A nanobody against a putative pre-16S rRNA nuclease, round by round

Target, a putative pre-16S rRNA nuclease from Acidobacteriota: MMGLDVGSKTIGVAVSDLLGYTAQGLQTIRRQNKRKDFESLAALIRDYSVREIIVGYPLQMSGAEGTQASKMQDFAEELRRKFKLPVHLWDERLSSAEANRVLRDSEMSIKRRGEVVDRLAAVLILQSFMRHRESQQR
Starting nanobody, numbered sequentially along the chain as shown: EVQLQESGGGLVQAGGSLRLSCAASGSTSSILYTGWYRQAPGKQREVVAVIEYDGYTMYVDSVKGRFTISRDNAKNTVYLQMNSLKPEDTAVYYCNVLTVLDLDIPEWGKGTLVTVSS

Folding the sequences together gives this model.
């Protein structure tokens, strides 16, 4: 599995093990244009044998869609079309707060936290999805 | 950086129990998760159980109900309690951690051998 934290200037990327129990961060993609961004994603999808993609989905606290949510739906559909893989939109409303809490608890300097937070958000998006899937046992 | 040392392996009869320990030192406040893995002779290393920084646990199906992962934060140690052991549980058991300091490469321990005789 691959998790994506799609921002205006960067795409945070994480990948799971084959069984979907652990996640690790990859180097953040610096966005250029859609063609180059998708080329970067294609290389990672190939190199890590990715079979499904999870995209952070910024719902408002009420659960209503905002403008960013609509952009993520369009992005997910382009990913489905381009890569022909399952793409799941996943609620990230709490992921940024959780990333900052984890970094604060790690005793990391404020400067270092800023350098890491976007990569960690992608890891937490993917972990949250994997935790949900695991909890769906019958 | 985090350094890991596994202990508690050994020889045990089928149906018996062992408790493995994964002691962590160094930048332990940076740990995002700790995992237990095993590698049987001639097989690939496989995940067994994971405990995340907030205490959430996950288990591979083959060990659910028999193995329990736990953490003692005061000792910076993660345990794997293995009950109702079977000969197919025979392997070298490794722990690893992923830290916020290096999100792309987990740190691995050296492993501890568990042998379950029939």
């Amino acid at each position: 599995m691959m998790g994506l934290d799609v921002g205006s200037k960067t795409i945070g990327v994480a990948v799971s093990d084959l069984l979907g129990y652990t996640a690790q961060g990859l180097q953040t993609i610096r966005r250029q244009n859609k063609r180059k961004d998708f080329e970067s994603l294609a290389a990672l999808i190939r190199d890590y044998s990715v079979r499904e993609i999870i995209v952070g989905y910024p719902l408002q606290m009420s659960g209503a869609e905002g403008t960013q949510a609509s952009k993520m739906q369009d992005f997910a559909e382009e990913l489905r079309r381009k890569f022909k893989l399952p793409v799941h939109l996943w609620d990230e409303r709490l992921s940024s707060a959780e990333a900052n809490r984890v970094l604060r608890d790690s005793e990391m300097s404020i400067k270092r936290r800023g350098e890491v937070v976007d990569r960690l958000a992608a890891v937490l998006i993917l972990q949250s999805f994997m935790r949900h899937r695991e909890s769906q046992q019958r | 950086e985090v350094q890991l040392q596994e202990s508690g392996g050994g020889l045990v009869q089928a149906g018996g129990s062992l408790r493995l320990s994964c002691a962590a030192s160094g930048s332990t406040s940076s740990i995002l998760y700790t995992g237990w893995y095993r590698q049987a002779p001639g097989k690939q290393r496989e995940v067994v159980a994971v405990i995340e920084y907030d205490g959430y646990t996950m288990y591979v199906d083959s060990v659910k109900g028999r193995f329990t992962i736990s953490r003692d934060n005061a000792k910076n140690t993660v345990y794997l309690q293995m009950n109702s052991l079977k000969p197919e549980d025979t392997a070298v058991y490794y722990c690893n951690v992923l830290t916020v300091l290096d999100l792309d490469i987990p740190e691995w321990g050296k492993g501890t051998l568990v042998t379950v005789s029939s």

Every structure and binding effect described here is computed; nothing has been measured.

1. The parent is always the best design so far, here the starting nanobody. Round 1 makes Tyr33→Asp/Leu101→Tyr, in CDR1 and CDR3. Does swapping a ring for a charge at one site, and adding a ring at the other, help?

Result: A predicted gain, so both mutations carry forward. Tyr33 packs on target Thr22 and its side chain hydrogen-bonds to the backbone of Ala23; Asp33 hydrogen-bonds to target Gln127 instead. Leu101 offers only a backbone hydrogen bond to target Arg112, while Tyr101 packs on Met108 and Arg112. The larger side chain probably covers more surface, but the pair is not separated.

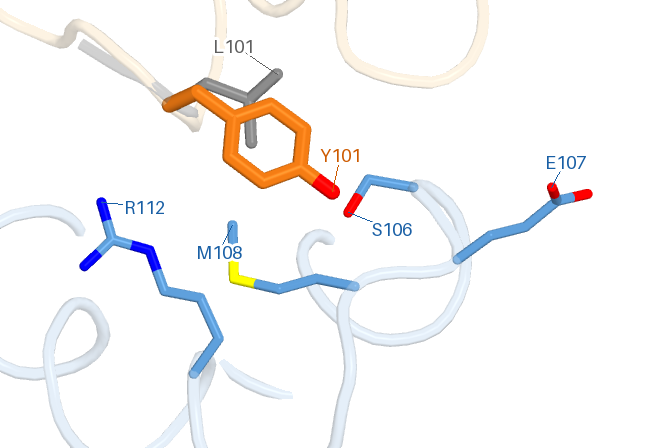
Leu101→Tyr, with the old side chain gray, the new one orange, and target Ser106, Glu107, Met108 and Arg112 blue. Only one of the repeated predictions is pictured each time, with dashes for its possible hydrogen bonds; some don't hold up in repeat predictions, and the text doesn't count them.

2. Round 2 tries Thr57→Met/Tyr101→Asp, in CDR2 and CDR3. Can position 101 take a small acid?

Result: Predicted binding is far weaker, and the parent stays. Thr57 has no steady target contact to lose, whereas Tyr101 packs on target Met108 and Arg112. The model does not place this variant reliably, so its new contacts cannot be read. A charged group beside Met108 may be a poor fit, though either mutation could matter.

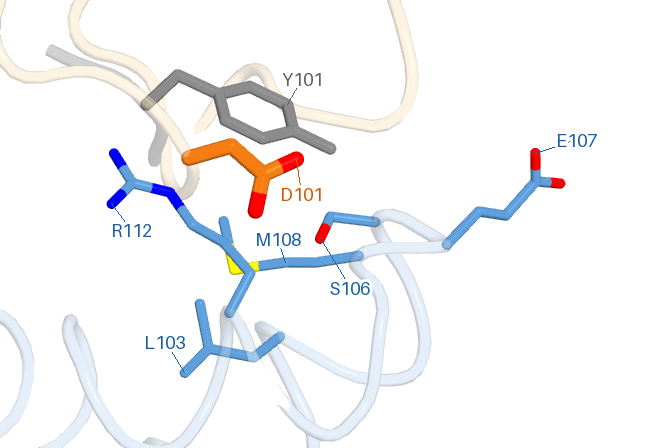
Tyr101→Asp laid onto the parent's pose, with target Leu103, Ser106, Glu107, Met108 and Arg112.

3. Round 3 tests Tyr53→Asn/Tyr56→Phe, both in CDR2. One mutation removes a ring, the other only a hydroxyl. Are those parts needed?

Result: The pair is computed to be strongly unfavorable and is dropped. In the parent, Tyr53 hydrogen-bonds to target Glu98 and packs on Glu98, Val102 and Leu124; Tyr56 packs on Arg131 and hydrogen-bonds to Glu134. The variant has no trustworthy pose. Losing a ring and a hydroxyl likely costs some of these contacts, but the two effects cannot be split.

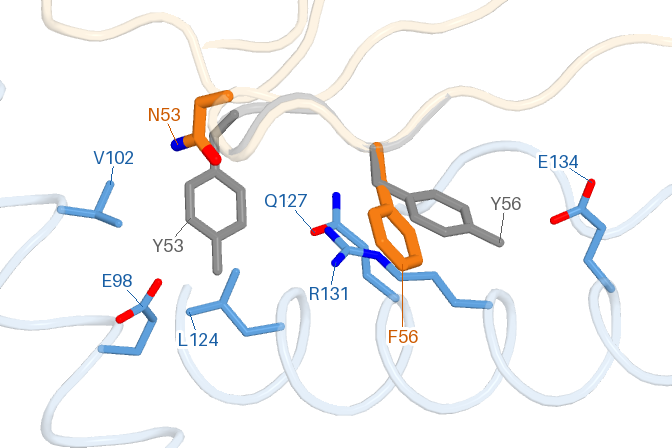
Tyr53→Asn/Tyr56→Phe laid onto the parent's pose, with target Glu98, Val102, Leu124, Gln127, Arg131 and Glu134.

4. Round 4 makes Tyr59→His/Val100→Pro, in CDR2 and CDR3. Will the interface accept a different ring and a proline?

Result: A large predicted loss; the parent is kept. Tyr59 only grazes target Tyr21, while Val100 packs on Leu103 and Met108. With no dependable placement for the variant, the cause stays open. Proline's rigid backbone may disturb the CDR3 loop, but His59 could contribute too.

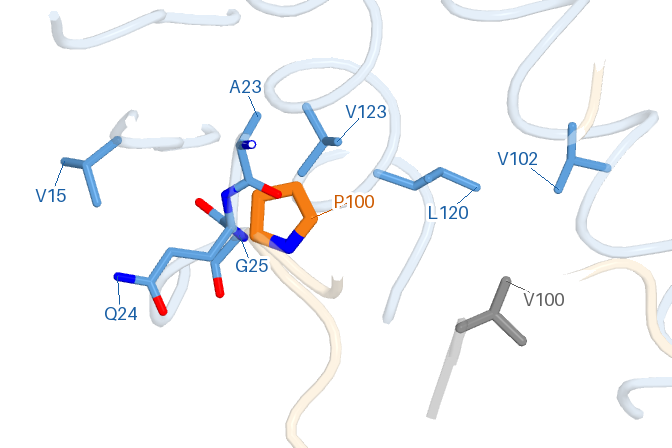
Val100→Pro laid onto the parent's pose, with target Val15, Ala23, Gln24, Gly25, Val102, Leu120 and Val123.

5. Round 5 is a single mutation in CDR3, Tyr101→Val. Does this position need its aromatic ring?

Result: Predicted binding is essentially unchanged, so Tyr101 remains. Tyr101 packs on target Met108 and Arg112; Val101 touches both only lightly. The ring's extra contact seems to add little here, and a smaller, uncharged side chain does about as well.

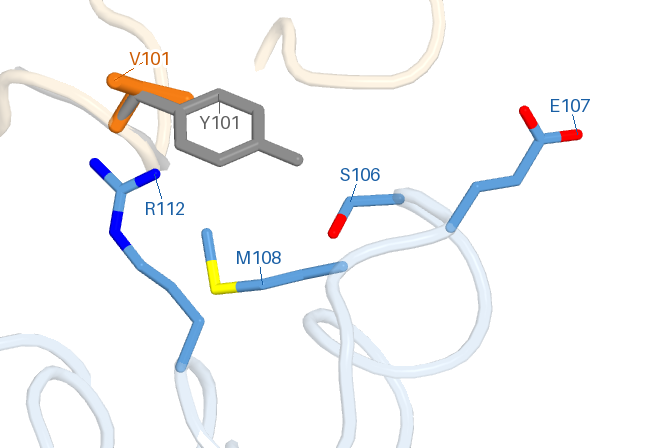
Tyr101→Val, with target Ser106, Glu107, Met108 and Arg112.

6. Round 6 combines Ser29→Lys/Asp104→Asn, in CDR1 and CDR3. One mutation adds a positive charge and the other removes a negative one. What is the net effect?

Result: Predicted binding is stronger, and both mutations join the parent. Ser29 packs on target Ser106 and its side chain hydrogen-bonds to that residue's backbone; Lys29 packs on Glu107 instead. Asp104 gives up a salt bridge with target Arg119, and Asn104 packs on Gln24. Opposite charges at Lys29 and Glu107 may help, though the round does not show which mutation matters.

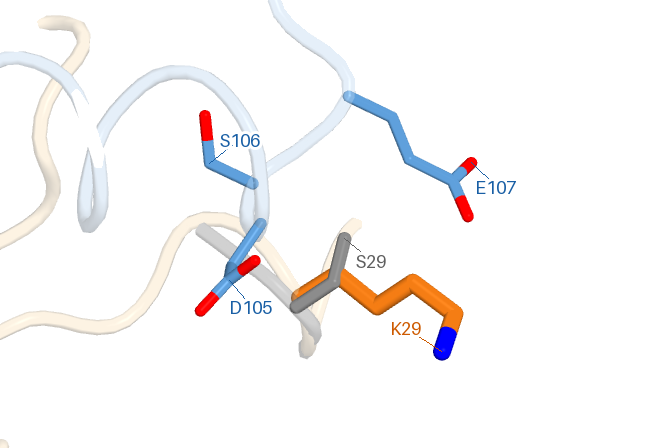
Ser29→Lys, with target Asp105, Ser106 and Glu107.

7. Round 7 tries Ser30→Gly/Tyr56→Ala, in CDR1 and CDR2. How much do these two side chains contribute?

Result: The pair brings a large predicted loss and is rejected. Position 30 brushes target Ser106 before and after. Tyr56 packs on Arg131 and hydrogen-bonds to Glu134; Ala56 still packs on Arg131 but loses the hydrogen bond. Alanine's lack of a polar group is a plausible cause, yet contacts of Tyr101 and Asn104 also shrink, and glycine's share is unknown.

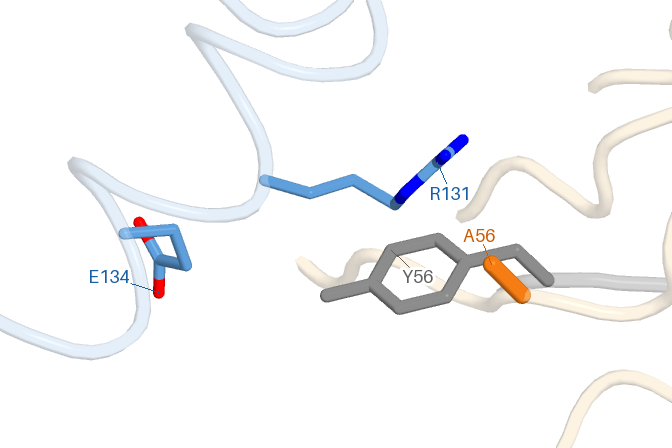
Tyr56→Ala, with target Arg131 and Glu134.

8. Round 8 makes one mutation in CDR2, Met58→Arg. Is a long, positively charged side chain better or worse here than a neutral one?

Result: Met58→Arg is computed to be favorable and becomes part of the parent. Met58 packs on target Tyr21. Arg58 keeps that contact, adds Met130 and Glu134, and forms a salt bridge with Glu134. It also sits near the like-charged Arg131, and the binder's Lys64 loses its own salt bridge with Glu134. The new charge pairing probably outweighs both costs.

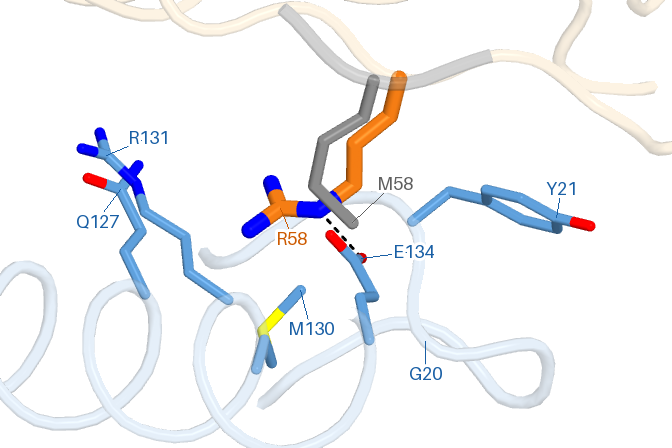
Met58→Arg, with target Gly20, Tyr21, Gln127, Met130, Arg131 and Glu134.

9. Round 9 trims a CDR3 side chain, Leu103→Ala. Can the loop manage with less bulk?

Result: Much weaker predicted binding; Leu103 stays. Both residues keep the backbone-to-backbone hydrogen bond with target Gly25, but Ala103 loses the packing on Arg119 and Leu120. Asn104 also loses its packing on Gln24 and Leu26. The small side chain probably leaves hydrophobic surface uncovered.

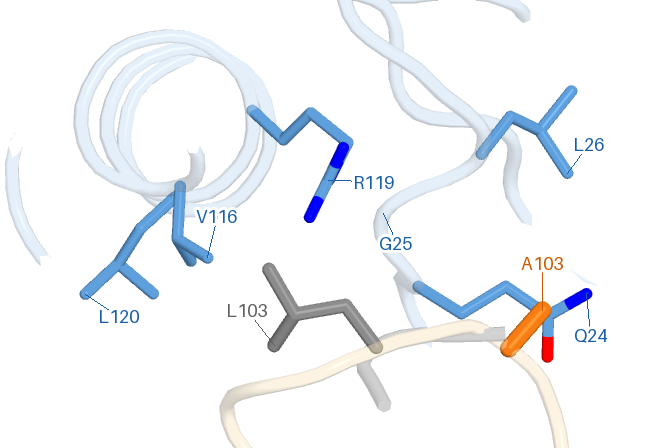
Leu103→Ala, with target Gln24, Gly25, Leu26, Val116, Arg119 and Leu120.

10. Round 10 pairs Tyr53→Lys/Arg58→Leu, both in CDR2. What happens when a charge appears at one position and disappears at the other?

Result: This pair is computed to be strongly unfavorable, so the parent stands. Tyr53 loses its hydrogen bond to target Glu98 and its packing on Glu98, Val102 and Leu124; Lys53 makes no steady contact. Leu58 only skims Tyr21 and Glu134. Leucine cannot replace arginine's charge, a likely part of the loss, but Lys53 may matter as much.

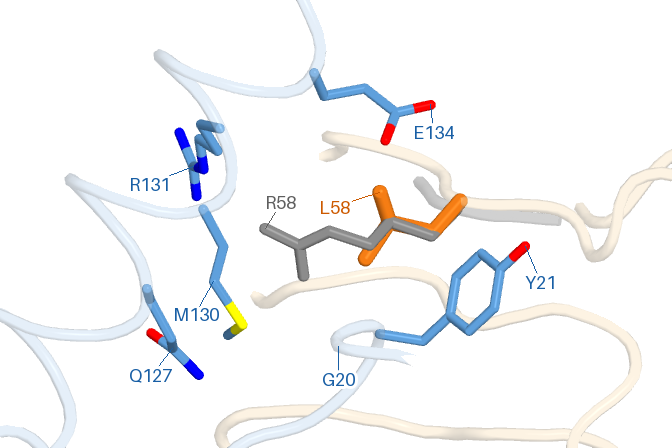
Arg58→Leu, with target Gly20, Tyr21, Gln127, Met130, Arg131 and Glu134.

11. Round 11 changes two CDR2 acids, Glu52→Arg/Asp54→Glu. One reverses its charge; the other keeps it on a longer side chain. Does the site tolerate this?

Result: A large predicted loss, and neither mutation is kept. Glu52 has a salt bridge with target Arg131; Arg52 loses it, keeping its packing on Gln127 and adding a side-chain hydrogen bond to that residue's backbone. Glu54 preserves Asp54's salt bridge with Arg131. The reversed charge at 52 is the likelier problem, though the pair is untested separately.

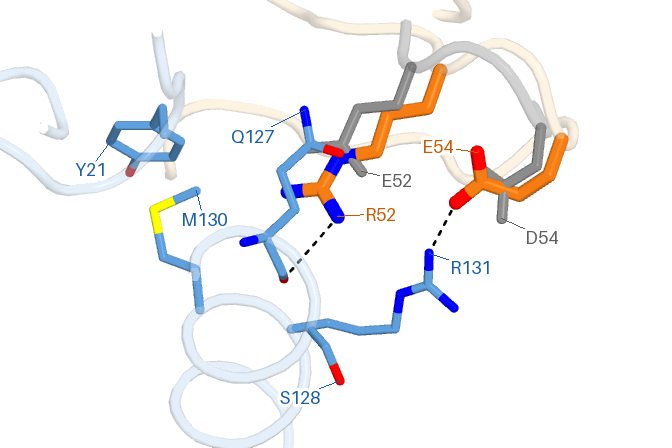
Glu52→Arg/Asp54→Glu, with target Tyr21, Gln127, Ser128, Met130 and Arg131.

12. Round 12 makes Leu32→Asn/Arg58→Gln, in CDR1 and CDR2. Can polar, uncharged side chains serve at both places?

Result: Predicted binding is far weaker, and the parent is unchanged. Leu32 packs on target Leu120, while Arg58 holds the salt bridge with Glu134. The variant's pose is too uncertain to interpret. Asparagine is a poor hydrophobic partner and glutamine carries no charge, so either could contribute.

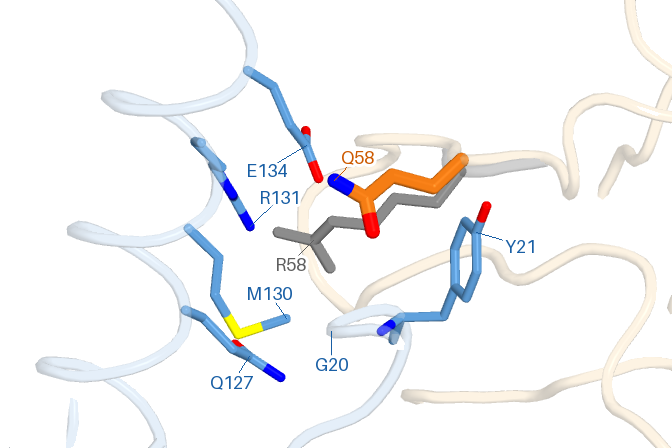
Arg58→Gln laid onto the parent's pose, with target Gly20, Tyr21, Gln127, Met130, Arg131 and Glu134.

13. Round 13 tests Tyr53→Glu/Asn104→Thr, in CDR2 and CDR3. Is an acid useful at 53, and is threonine a fair stand-in for asparagine?

Result: Together they give a large predicted loss and are discarded. Glu53 gains a salt bridge with target Arg101 but lies near like-charged Glu98, and Tyr53's packing is gone. Asn104 packs on Gln24 and Leu26 and hydrogen-bonds to the backbone of Gly25 and Leu26; Thr104 only lightly meets Gln24 and Gly25. Repulsion at Glu98 may hurt, but the blame cannot be divided.

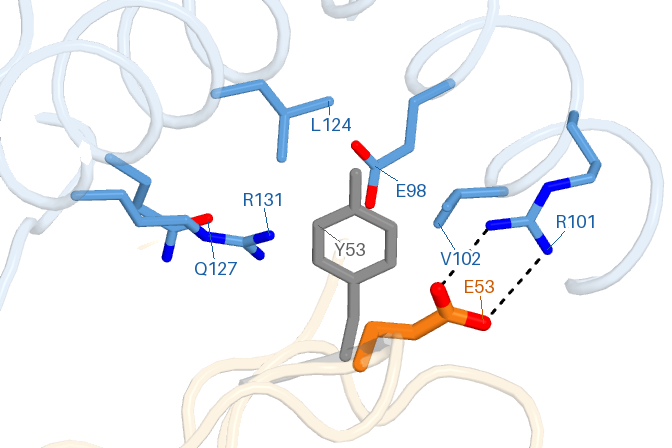
Tyr53→Glu, with target Glu98, Arg101, Val102, Leu124, Gln127 and Arg131.

14. Round 14 returns to CDR3 with Leu103→Val. Is a slightly smaller hydrophobic side chain enough?

Result: No; this mutation is computed to be strongly unfavorable, and Leu103 remains. Val103 keeps its backbone pairing and packing with target Gly25 but loses Arg119 and Leu120. Asn104 again loses its packing on Gln24 and Leu26. Valine is probably too short to fill leucine's place.

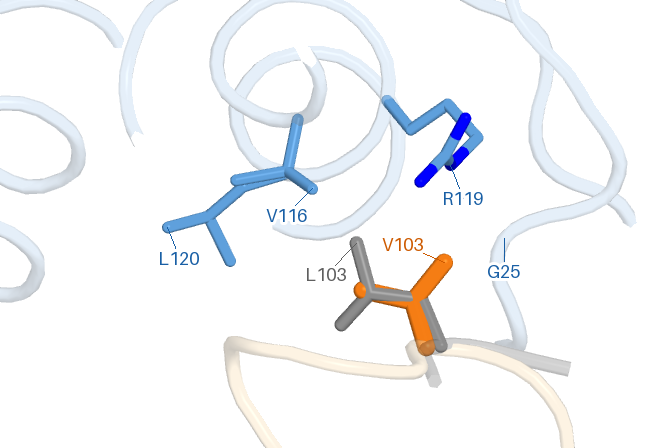
Leu103→Val, with target Gly25, Val116, Arg119 and Leu120.

15. Round 15 makes Arg58→Tyr in CDR2. Can an aromatic ring do the work of a charged chain?

Result: Predicted binding drops sharply, and Arg58 is retained. Tyr58 still packs on target Tyr21 but loses Met130 and the salt bridge with Glu134. Being uncharged, tyrosine cannot replace that pairing, which probably explains at least part of the loss.

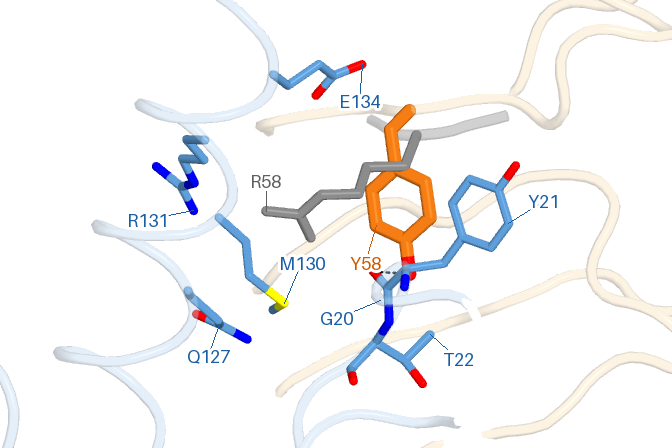
Arg58→Tyr, with target Gly20, Tyr21, Thr22, Gln127, Met130, Arg131 and Glu134.

16. Round 16 combines Asp33→Trp/Glu52→Lys, in CDR1 and CDR2. Does a large ring at 33 combine well with a reversed charge at 52?

Result: A plain predicted loss, so the parent stays. Trp33 keeps the hydrogen bond to target Gln127, packs on Thr22 and adds a side-chain hydrogen bond to the backbone of Ala23. Lys52, however, loses Glu52's salt bridge and sits near like-charged Arg131. That repulsion may outweigh the new contacts, but the pair leaves this unproven.

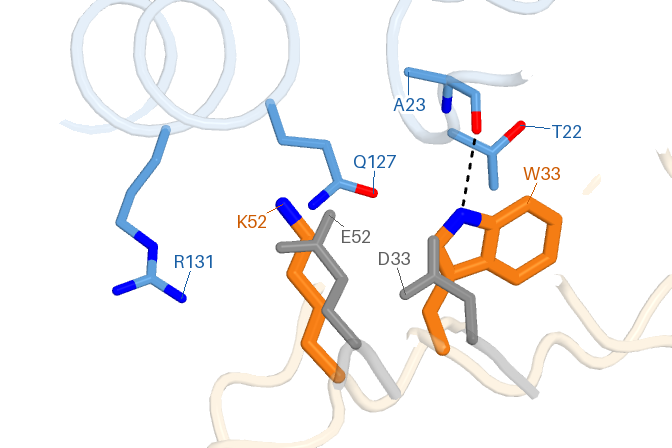
Asp33→Trp/Glu52→Lys, with target Thr22, Ala23, Gln127 and Arg131.

The best design overall is therefore the parent left by round 8, carrying Ser29→Lys, Tyr33→Asp, Met58→Arg, Leu101→Tyr and Asp104→Asn. Its predicted gain over the start is large, and its modelled interface is moderately confident.

Final nanobody: EVQLQESGGGLVQAGGSLRLSCAASGSTKSILDTGWYRQAPGKQREVVAVIEYDGYTRYVDSVKGRFTISRDNAKNTVYLQMNSLKPEDTAVYYCNVLTVYDLNIPEWGKGTLVTVSS

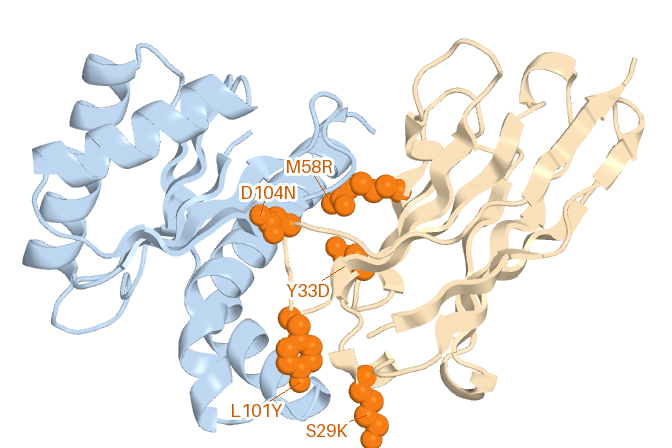
The whole final complex, with the target pale blue, the binder pale orange, and the side chains that differ from the start as orange spheres.

What this target wants from a binder

The clearest lessons come from single mutations. At 58, the predictions favor arginine, which can pair with target Glu134; methionine is weaker and tyrosine much weaker, while leucine and glutamine also fail in pairs. At 103, they favor leucine's full bulk against Arg119 and Leu120, since alanine and valine both lose heavily. At 101, tyrosine and valine are about equal; aspartate fares badly, though alongside another mutation.

Other lessons are less certain because mutations came together. The predictions favor keeping tyrosine at 53 and 56, near Glu98 and Glu134, and an acid at 52, facing Arg131. Asp54 makes a similar salt bridge, but its own importance is not isolated. Hydrophobic Leu32 and Val100 look worth keeping, as does Asn104. Lys29 near Glu107 and Asp33 near Gln127 belong to favorable pairs, without proof that either drives the gain.

What to avoid, on these predictions, is positive charge at 52, loss of charge at 58, and trimming at 103. A new contact is not enough by itself: several losing variants gain one while giving up others.